Review of antibody Fv variants against a Burkholderiaceae PepSY domain-containing protein

The target, a PepSY domain-containing protein from Burkholderiaceae, had this sequence: MKTMNVRLAAAVALIALPFAAHATGSCTTEPKTKWMQDKEVSSQLEKQGYQVKRVKTEGSCYEVYALDKKGNHHEMVVNPVDGKPVSEEVNE

The starting antibody Fv had these heavy and light chains: VH: EVQLVQSGAEVKKPGSSVKVSCKASGGTLSMYIISWVRQAPGQGLEWMGGIIPIFDMINYAQKFQGRVTITADESTSTAYMELSSLRSEDTAVYYCARQALFQSKTGDSWGQGTLVTVSS VL: NFMLTQPHSVSESPGKTVTISCTRSSGSIRDKYMYWYQQRPGSAPTTVIYRGSNRPSGVPDRFSGSIDSSSNSASLTISGLKTEDEADYYCQSVEIRGLYLVFGGGTKLTVL

In silico complex, binder last:
């Protein structure tokens, strides 16, 4: 009696939510024990070509101040769990 | 609310230097444009130069290049402007100003001004 | 290396509206980098408009800032004029990348 392996392909419905700006100081509910260190966030961004000047904690977010390769000034609000930008202001 | 408190009035002789301080009370200098602006009697506002401490940026208006030095001490939240080789036309009120660099920051403000009189 | 040109003086009656212009001589004017200051006699300047059209706390909403790209100018509009609005007004632009600030020559507002 051959067992039939039925893999149920769950279609993950991607809900196209509008990108809402996160409130200032609210990026994650994860405890700080799950956060990347500032050196890890800096290293990740520097691999993308930024020159990181400061990583500052603001609520459950990091605020990152950096220069890009063109010399533009960046303020990035970063999720401390994964180091990914949530919002950004650029001064050219 | 940040207050910028400047050092007191000074009377100077021609050829000397003056150093004016500007302390931010209730805030920092790091992520701001810190400018020095002067106003001669009966005249308009004249930008002398500025500093953005977090980006290590300093620049001076061409008119003052070589005579002005602007610094900031972030540990004391104090900026300084030194003007050398003073002459009578340097008689003015000297202001510091702090402007937000990014939209999420608040607290544009001006110091009370410092009268520098250059006379023999 | 550009200039900001303002009228030397403007006047208007209490309760009326005045507009003070600020024209940039070269390069495109950019809202985000425009500022307006009020200076009463004997006092330090105070900011009335920052980053184009924003008002600091305590500045009445009868003060507003705007940009006209076609004339390469900024404007400060003061409605419901009061005698306390009599002051000198300066526009200012910021070139962030090179750290360079330019002030207009100032406008004396008389409220008659």
């Amino acid at each position: 009696m051959k067992t039939m392996n039925v893999r149920l392909a769950a279609a993950v419905a991607l809900i196209a939510l509008p990108f809402a700006a996160h409130a200032t100081g609210s990026c994650t509910t994860e405890p700080k024990t799950k956060w990347m260190q500032d050196k890890e966030v800096s290293s990740q961004l520097e691999k993308q070509g930024y020159q990181v000047k400061r990583v500052k904690t603001e609520g459950s977010c990091y605020e990152v101040y950096a220069l890009d390769k063109k010399g533009n000034h960046h303020e990035m609000v970063v999720n401390p769990v994964d180091g990914k930008p949530v919002s950004e202001e650029v001064n050219e | 609310e940040v207050q910028l408190v400047q050092s007191g009035a000074e009377v100077k002789k021609p050829g000397s230097s003056v150093k004016v301080s500007c302390k931010a009370s209730g805030g920092t200098l790091s992520m701001y444009i810190i400018s020095w602006v002067r106003q001669a009697p009966g005249q308009g506002l004249e930008w002398m130069g500025g500093i953005i401490p977090i980006f290590d940026m300093i620049n001076y208006a061409q008119k003052f290049q070589g005579r002005v030095t602007i610094t900031a001490d972030e540990s004391t939240s104090t900026a300084y402007m030194e003007l050398s080789s003073l002459r009578s036309e340097d008689t003015a009120v000297y202001y510091c100003a702090r402007q937000a660099l990014f939209q999420s920051k608040t607290g544009d403000s001006w110091g009370q001004g410092t009268l520098v009189t250059v006379s023999s | 290396n550009f200039m900001l040109t303002q009228p030397h003086s403007v006047s208007e009656s209490p309760g009326k509206t005045v507009t003070i212009s600020c024209t940039r001589s070269s390069g495109s004017i950019r809202d985000k980098y425009m500022y307006w200051y009020q200076q009463r006699p004997g006092s330090a300047p105070t900011t009335v408009i920052y980053r184009g059209s924003n008002r600091p706390s305590g500045v009445p909403d009868r003060f507003s800032g705007s940009i006209d790209s076609s004339s390469n100018s900024a404007s400060l509009t003061i409605s419901g004029l009061k005698t306390e609005d009599e002051a000198d007004y300066y526009c200012q632009s910021v070139e962030i990348r090179g750290l360079y600030l330019v002030f207009g020559g100032g406008t004396k507002l008389t409220v008659l």

The site lay mostly on the target's strands. Tyr65, Leu67 and His73 offered a packing surface, with basic Lys53, Arg54 and Lys56 and acidic Glu75, Glu89 and Glu92 nearby. Residues are numbered sequentially along each chain, not by an antibody scheme. All structures, and all judgments of whether an edit helped or hurt binding, were computed rather than measured. Each round edited the best design so far, called the template, and was compared with it.

Round 1 combined heavy-chain p.Ile54Leu in CDR-H2 with light-chain p.Ile96Tyr in CDR-L3. The first isoleucine had rested against target Arg54 and Tyr65, the second against target His73 and Asn91. With both edits introduced, the predicted verdict for binding was impairment, and the template stood. The variant could not be placed reliably on the target, so neither edit could be singled out.

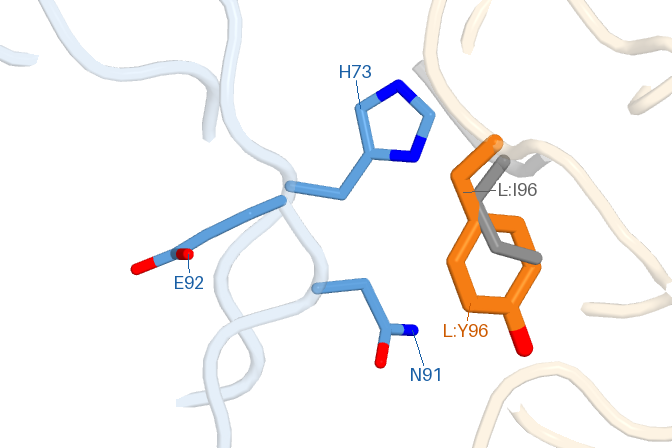
Light-chain p.Ile96Tyr is overlaid on the earlier pose, with the old side chain gray, the new one orange and target His73, Asn91 and Glu92 blue. Only one of the repeated predictions is pictured each time, with dashes for its possible hydrogen bonds; the discussion ignores those that don't recur across predictions.

Round 2 tried light-chain p.Lys32Trp in CDR-L1. The lysine had formed a salt bridge with target Glu89 and hydrogen bonds to target Asn91 and the Val90 backbone. Once edited, the Fv became a far weaker predicted binder and was set aside. No dependable pose emerged, but a bulky, neutral ring probably could not replace a charged amine beside this acidic stretch.

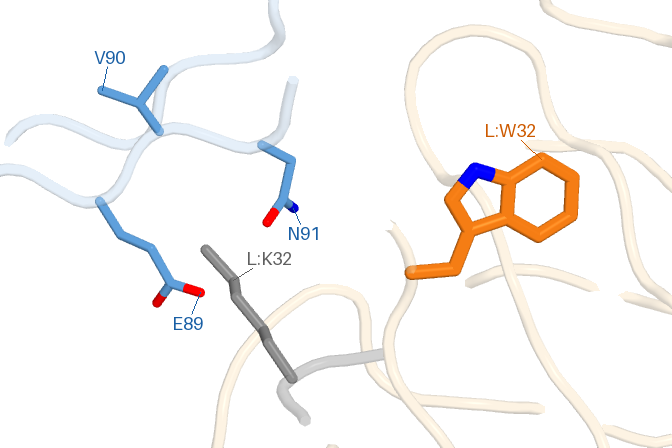
Light-chain p.Lys32Trp is overlaid on the earlier pose beside target Glu89, Val90 and Asn91.

Round 3 paired heavy-chain p.Met31Lys in CDR-H1 with light-chain p.Ile96Lys. The methionine had touched target Tyr65, and the isoleucine target His73 and Asn91. The mutant was expected to bind more avidly than the template, and replaced it. Heavy-chain Lys31 still lay against Tyr65 and added a salt bridge to target Glu75, while light-chain Lys96 met target Glu92. The new bridge may have outweighed losses elsewhere, including one between heavy-chain Asp56 and target Lys53, though the round did not separate the edits.

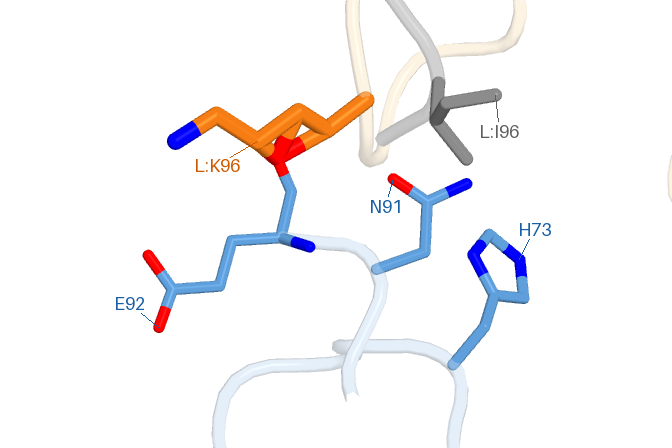
Light-chain p.Ile96Lys is shown with target His73, Asn91 and Glu92.

Round 4 made heavy-chain p.Ile54Val and the light-chain reversion p.Lys96Ile. The outgoing isoleucine had contacted target Arg54 and Tyr65, and the lysine target Glu92. With these edits, affinity was predicted to increase, and both were carried forward. Heavy-chain Val54 kept the Tyr65 contact, light-chain Ile96 returned to target His73 and Asn91, and light-chain Arg97 gained a hydrogen bond to target Asn72. The smaller side chain, the restored packing or both could have helped.

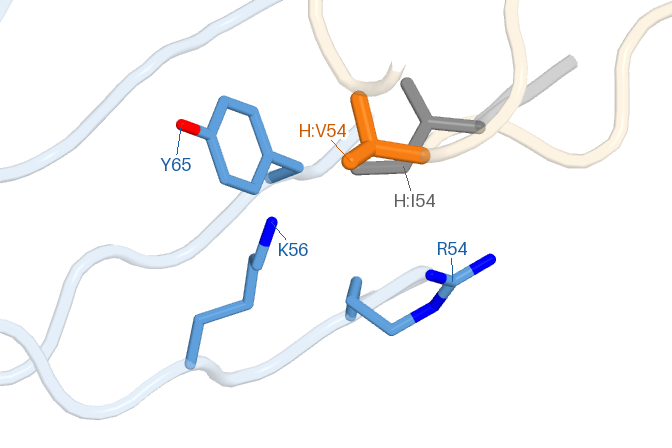
Heavy-chain p.Ile54Val is shown with target Arg54, Lys56 and Tyr65.

Round 5 introduced heavy-chain p.Pro53Gln in CDR-H2 and p.Phe102Glu in CDR-H3. The proline's backbone had hydrogen-bonded to target Arg54, and the phenylalanine had sat among target Tyr65, His73, His74, Glu75, Glu89 and Asn91. The computed verdict for binding was severe impairment, so neither edit was kept. The Fv shifted on the target. Heavy-chain Gln53 preserved the backbone bond, but Glu102 packed only against target Glu89 and lay near the like charge of target Glu75. Lost aromatic packing and repulsion were plausible causes, although the proline edit may have contributed.

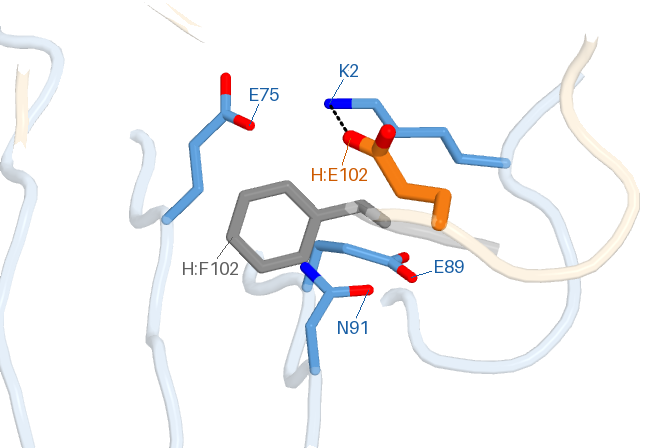
Heavy-chain p.Phe102Glu is shown with the old binder overlaid on the new pose, beside target Lys2, Glu75, Glu89 and Asn91.

Round 6 joined heavy-chain p.Pro53Thr to light-chain p.Arg97Asn in CDR-L3. The proline had bonded through its backbone to target Arg54, and the arginine had hydrogen-bonded to target Asn72. Once both edits were in, the Fv became a much weaker binder in the prediction, and the template stayed. Without a trustworthy pose, contacts could not explain the drop.

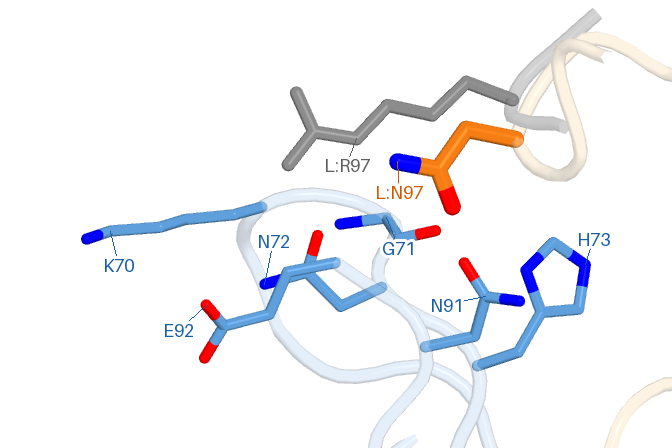
Light-chain p.Arg97Asn is overlaid on the earlier pose near target Lys70, Gly71, Asn72 and His73.

Round 7 tested heavy-chain p.Phe102Ile alone, replacing the ring that had reached from target Tyr65 and His73 to Glu89 and Asn91. This mutant was expected to bind far less avidly than the template and was dropped. Its placement was uncertain, but the result suggested that hydrophobicity alone was insufficient here and that the broad, flat ring mattered.

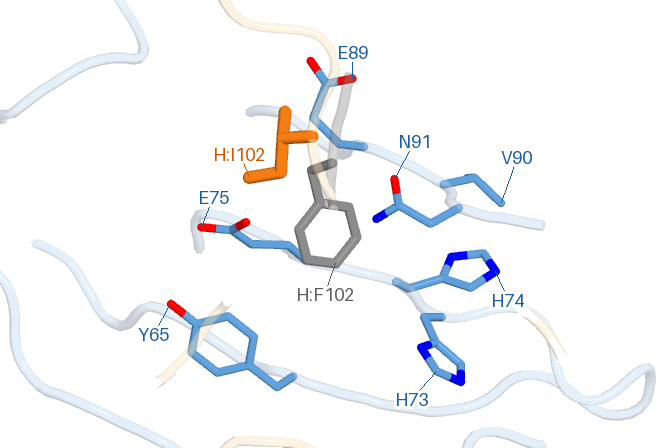
Heavy-chain p.Phe102Ile is shown with target Tyr65, His73, His74, Glu75, Glu89, Val90 and Asn91.

Round 8 made light-chain p.Arg97Lys, where the arginine had hydrogen-bonded to target Asn72. With this edit, modelled affinity increased, and the variant became the template. The lysine kept that bond, added another to the backbone of target Lys70 and settled against target Gly71 and Asn72. Its slimmer tip probably fitted this loop better, offsetting hydrogen bonds lost by heavy-chain Ser30 and Ser104.

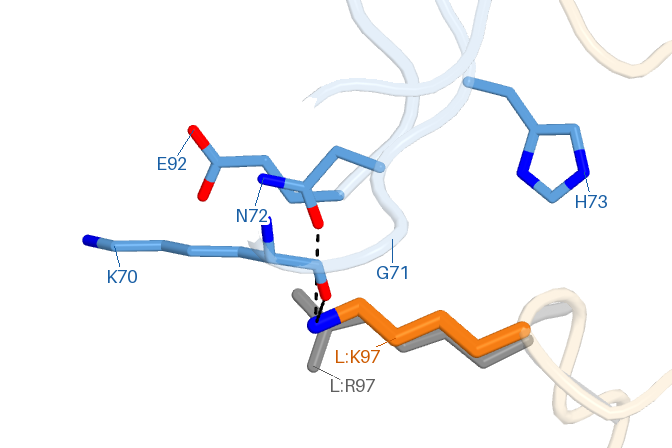
Light-chain p.Arg97Lys is shown with target Lys70, Gly71, Asn72, His73 and Glu92.

Round 9 tried heavy-chain p.Phe55Trp in CDR-H2. The phenylalanine had nestled against target Lys53, Tyr65, Ala66, Leu67 and His73. With tryptophan introduced, the predicted verdict was a large impairment of binding, and the template was retained. The new ring kept those neighbours and reached target His74, but heavy-chain Pro53 lost its bond to target Arg54, and heavy-chain Leu101 its packing against target His73 and Asn91. The extra bulk may have disturbed the surrounding fit.

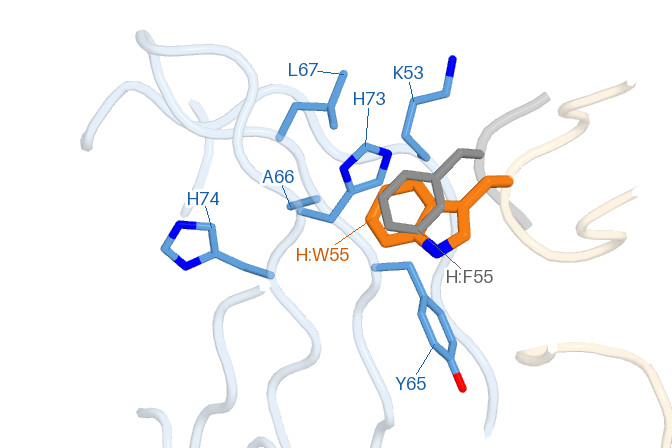
Heavy-chain p.Phe55Trp is shown with target Lys53, Tyr65, Ala66, Leu67, His73 and His74.

Round 10 made heavy-chain p.Lys31Thr. The lysine had leaned on target Tyr65 and paired with target Glu75. Once threonine was introduced, the Fv became a far weaker predicted binder, so lysine stayed. Threonine still touched Tyr65, but the salt bridge was gone, as were the links from heavy-chain Pro53 and Asp56 to target Arg54. Polar contacts gained elsewhere apparently did not compensate, suggesting that this position needed both reach and positive charge.

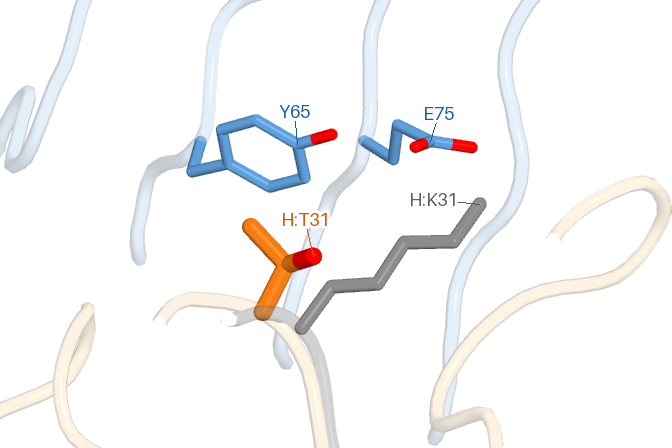
Heavy-chain p.Lys31Thr is shown with target Tyr65 and Glu75.

Round 11 introduced heavy-chain p.Phe55His, at the ring that had covered target Lys53, Tyr65, Ala66, Leu67 and His73. The mutant was expected to bind much less avidly than the template and was not kept. Histidine met the same residues and added a hydrogen bond to target His73, while heavy-chain Leu101 again lost its packing. A smaller, polar ring probably paid more for shedding water than the bond returned. Together with tryptophan, it suggested that both size and nonpolar character mattered.

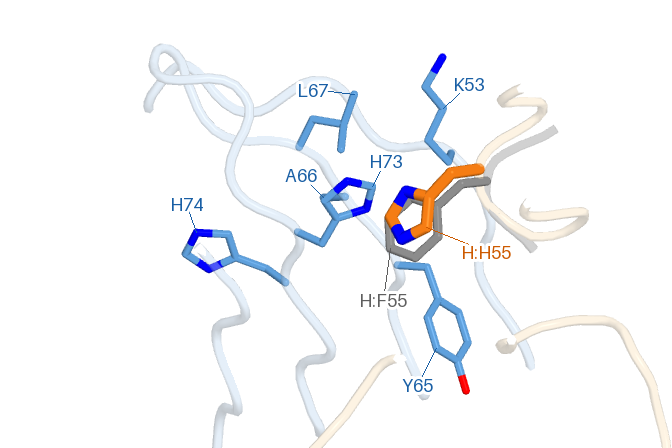
Heavy-chain p.Phe55His is shown with target Lys53, Tyr65, Ala66, Leu67, His73 and His74.

Round 12 combined heavy-chain p.Pro53Asp and p.Phe102Ile. The proline's backbone had bonded to target Arg54, and the phenylalanine had touched target Tyr65, His73, His74, Glu75 and Glu89. With this pair, affinity was predicted to decrease, and the template stood. Aspartate kept the backbone bond and added a salt bridge to Arg54, while isoleucine reached only Glu89. The loss was milder than for isoleucine alone in round 7, so the bridge may have partly compensated, although the templates differed.

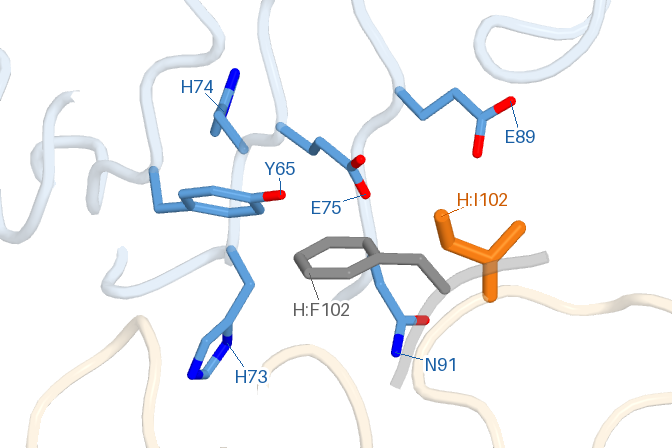
Heavy-chain p.Phe102Ile is shown with target Tyr65, His73, His74, Glu75, Glu89 and Asn91.

Round 13 paired heavy-chain p.Pro53Arg with p.Gln103Lys in CDR-H3. The old residues had hydrogen-bonded through their backbones to target Arg54 and Glu89, respectively. The computed verdict for binding was impairment, and both edits were discarded. Arginine kept its backbone bond but brought positive charge close to Arg54, while lysine only grazed Glu89. Heavy-chain Lys31 also exchanged target Glu75 for Glu63. Either repulsion or a loosened CDR-H3 could have been responsible.

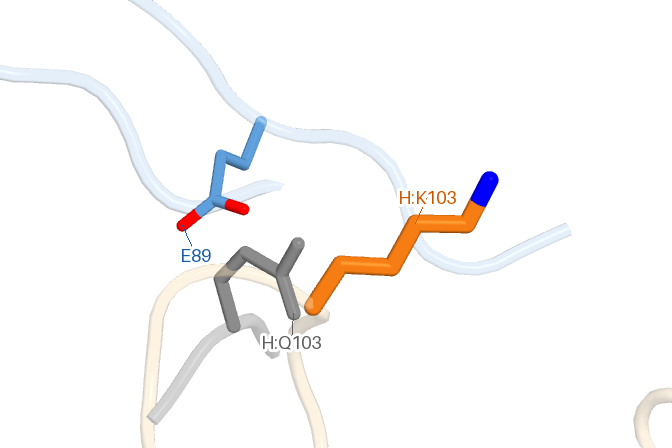
Heavy-chain p.Gln103Lys is shown with target Glu89.

Round 14 made light-chain p.Gly98Lys in CDR-L3, where glycine had made no consistent contact with the target. Once edited, the Fv became a tighter predicted binder and took over as template. The lysine found no lasting partner on the target either, while light-chain Ile96 lost its contact with target His73 and light-chain Lys97 its bond to target Asn72. The contacts did not explain the gain.

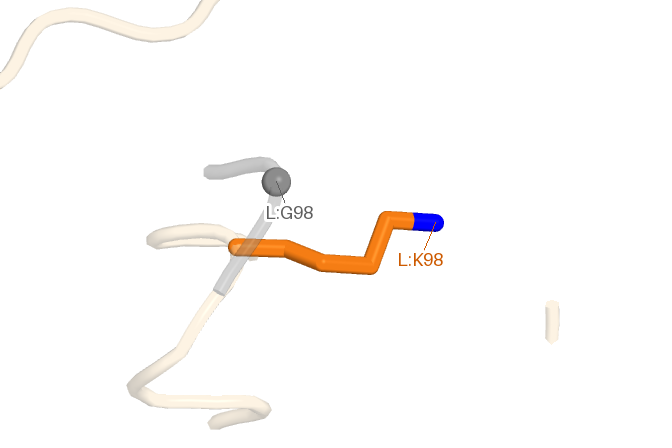
Light-chain p.Gly98Lys is shown with no target residue near enough to draw.

Round 15 applied heavy-chain p.Phe55Trp to this template, whose phenylalanine still lay against target Lys53, Tyr65, Ala66, Leu67 and His73. The mutant was expected to bind far less avidly, and phenylalanine stayed. Tryptophan again reached target His74, but heavy-chain Leu101 parted from target His73 and heavy-chain Phe102 from target Tyr65. As in round 9, the larger ring seemed to gain contact at the expense of CDR-H3.

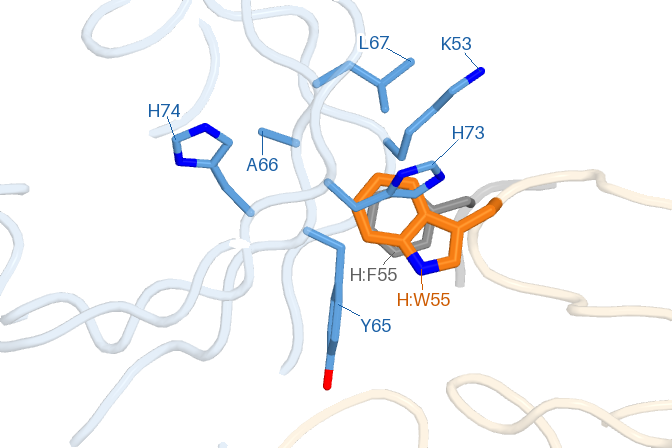
Heavy-chain p.Phe55Trp is shown among target Lys53, Tyr65, Ala66, Leu67, His73 and His74.

The best design came from round 14 and was predicted to bind far better than the start, with a confidently modelled interface. It carried heavy-chain p.Met31Lys and p.Ile54Val and light-chain p.Arg97Lys and p.Gly98Lys: VH: EVQLVQSGAEVKKPGSSVKVSCKASGGTLSKYIISWVRQAPGQGLEWMGGIIPVFDMINYAQKFQGRVTITADESTSTAYMELSSLRSEDTAVYYCARQALFQSKTGDSWGQGTLVTVSS VL: NFMLTQPHSVSESPGKTVTISCTRSSGSIRDKYMYWYQQRPGSAPTTVIYRGSNRPSGVPDRFSGSIDSSSNSASLTISGLKTEDEADYYCQSVEIKKLYLVFGGGTKLTVL

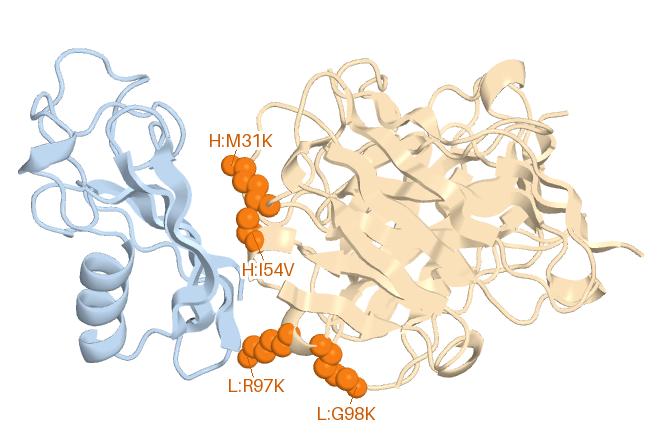
The whole final complex is shown with the target pale blue, the binder pale orange and side chains that differ from the start as orange spheres.

The predictions favored an interface built on two heavy-chain phenylalanines: Phe55 over target Tyr65, Leu67 and His73, and Phe102 among target Tyr65, His73, Glu75 and Glu89. Around them they favored lysines, at heavy-chain 31 for target Glu75, at light-chain 32 beside the target's stretch from Glu89 to Glu92, and at light-chain 97 against the target's Lys70 loop. Light-chain Lys98 was preferred to glycine without an evident contact. Heavy-chain Val54 and light-chain Ile96 were favored only as a pair, and the case for keeping heavy-chain Pro53 and Gln103 also rested on combined edits.

The predictions argued against a larger or more polar ring at heavy-chain 55, an aliphatic or acidic residue at heavy-chain 102, a short neutral residue at heavy-chain 31 and a bulky aromatic at light-chain 32. Overall, they favored closely fitting nonpolar rings bordered by flexible positive side chains, and an added contact alone was no assurance of a gain.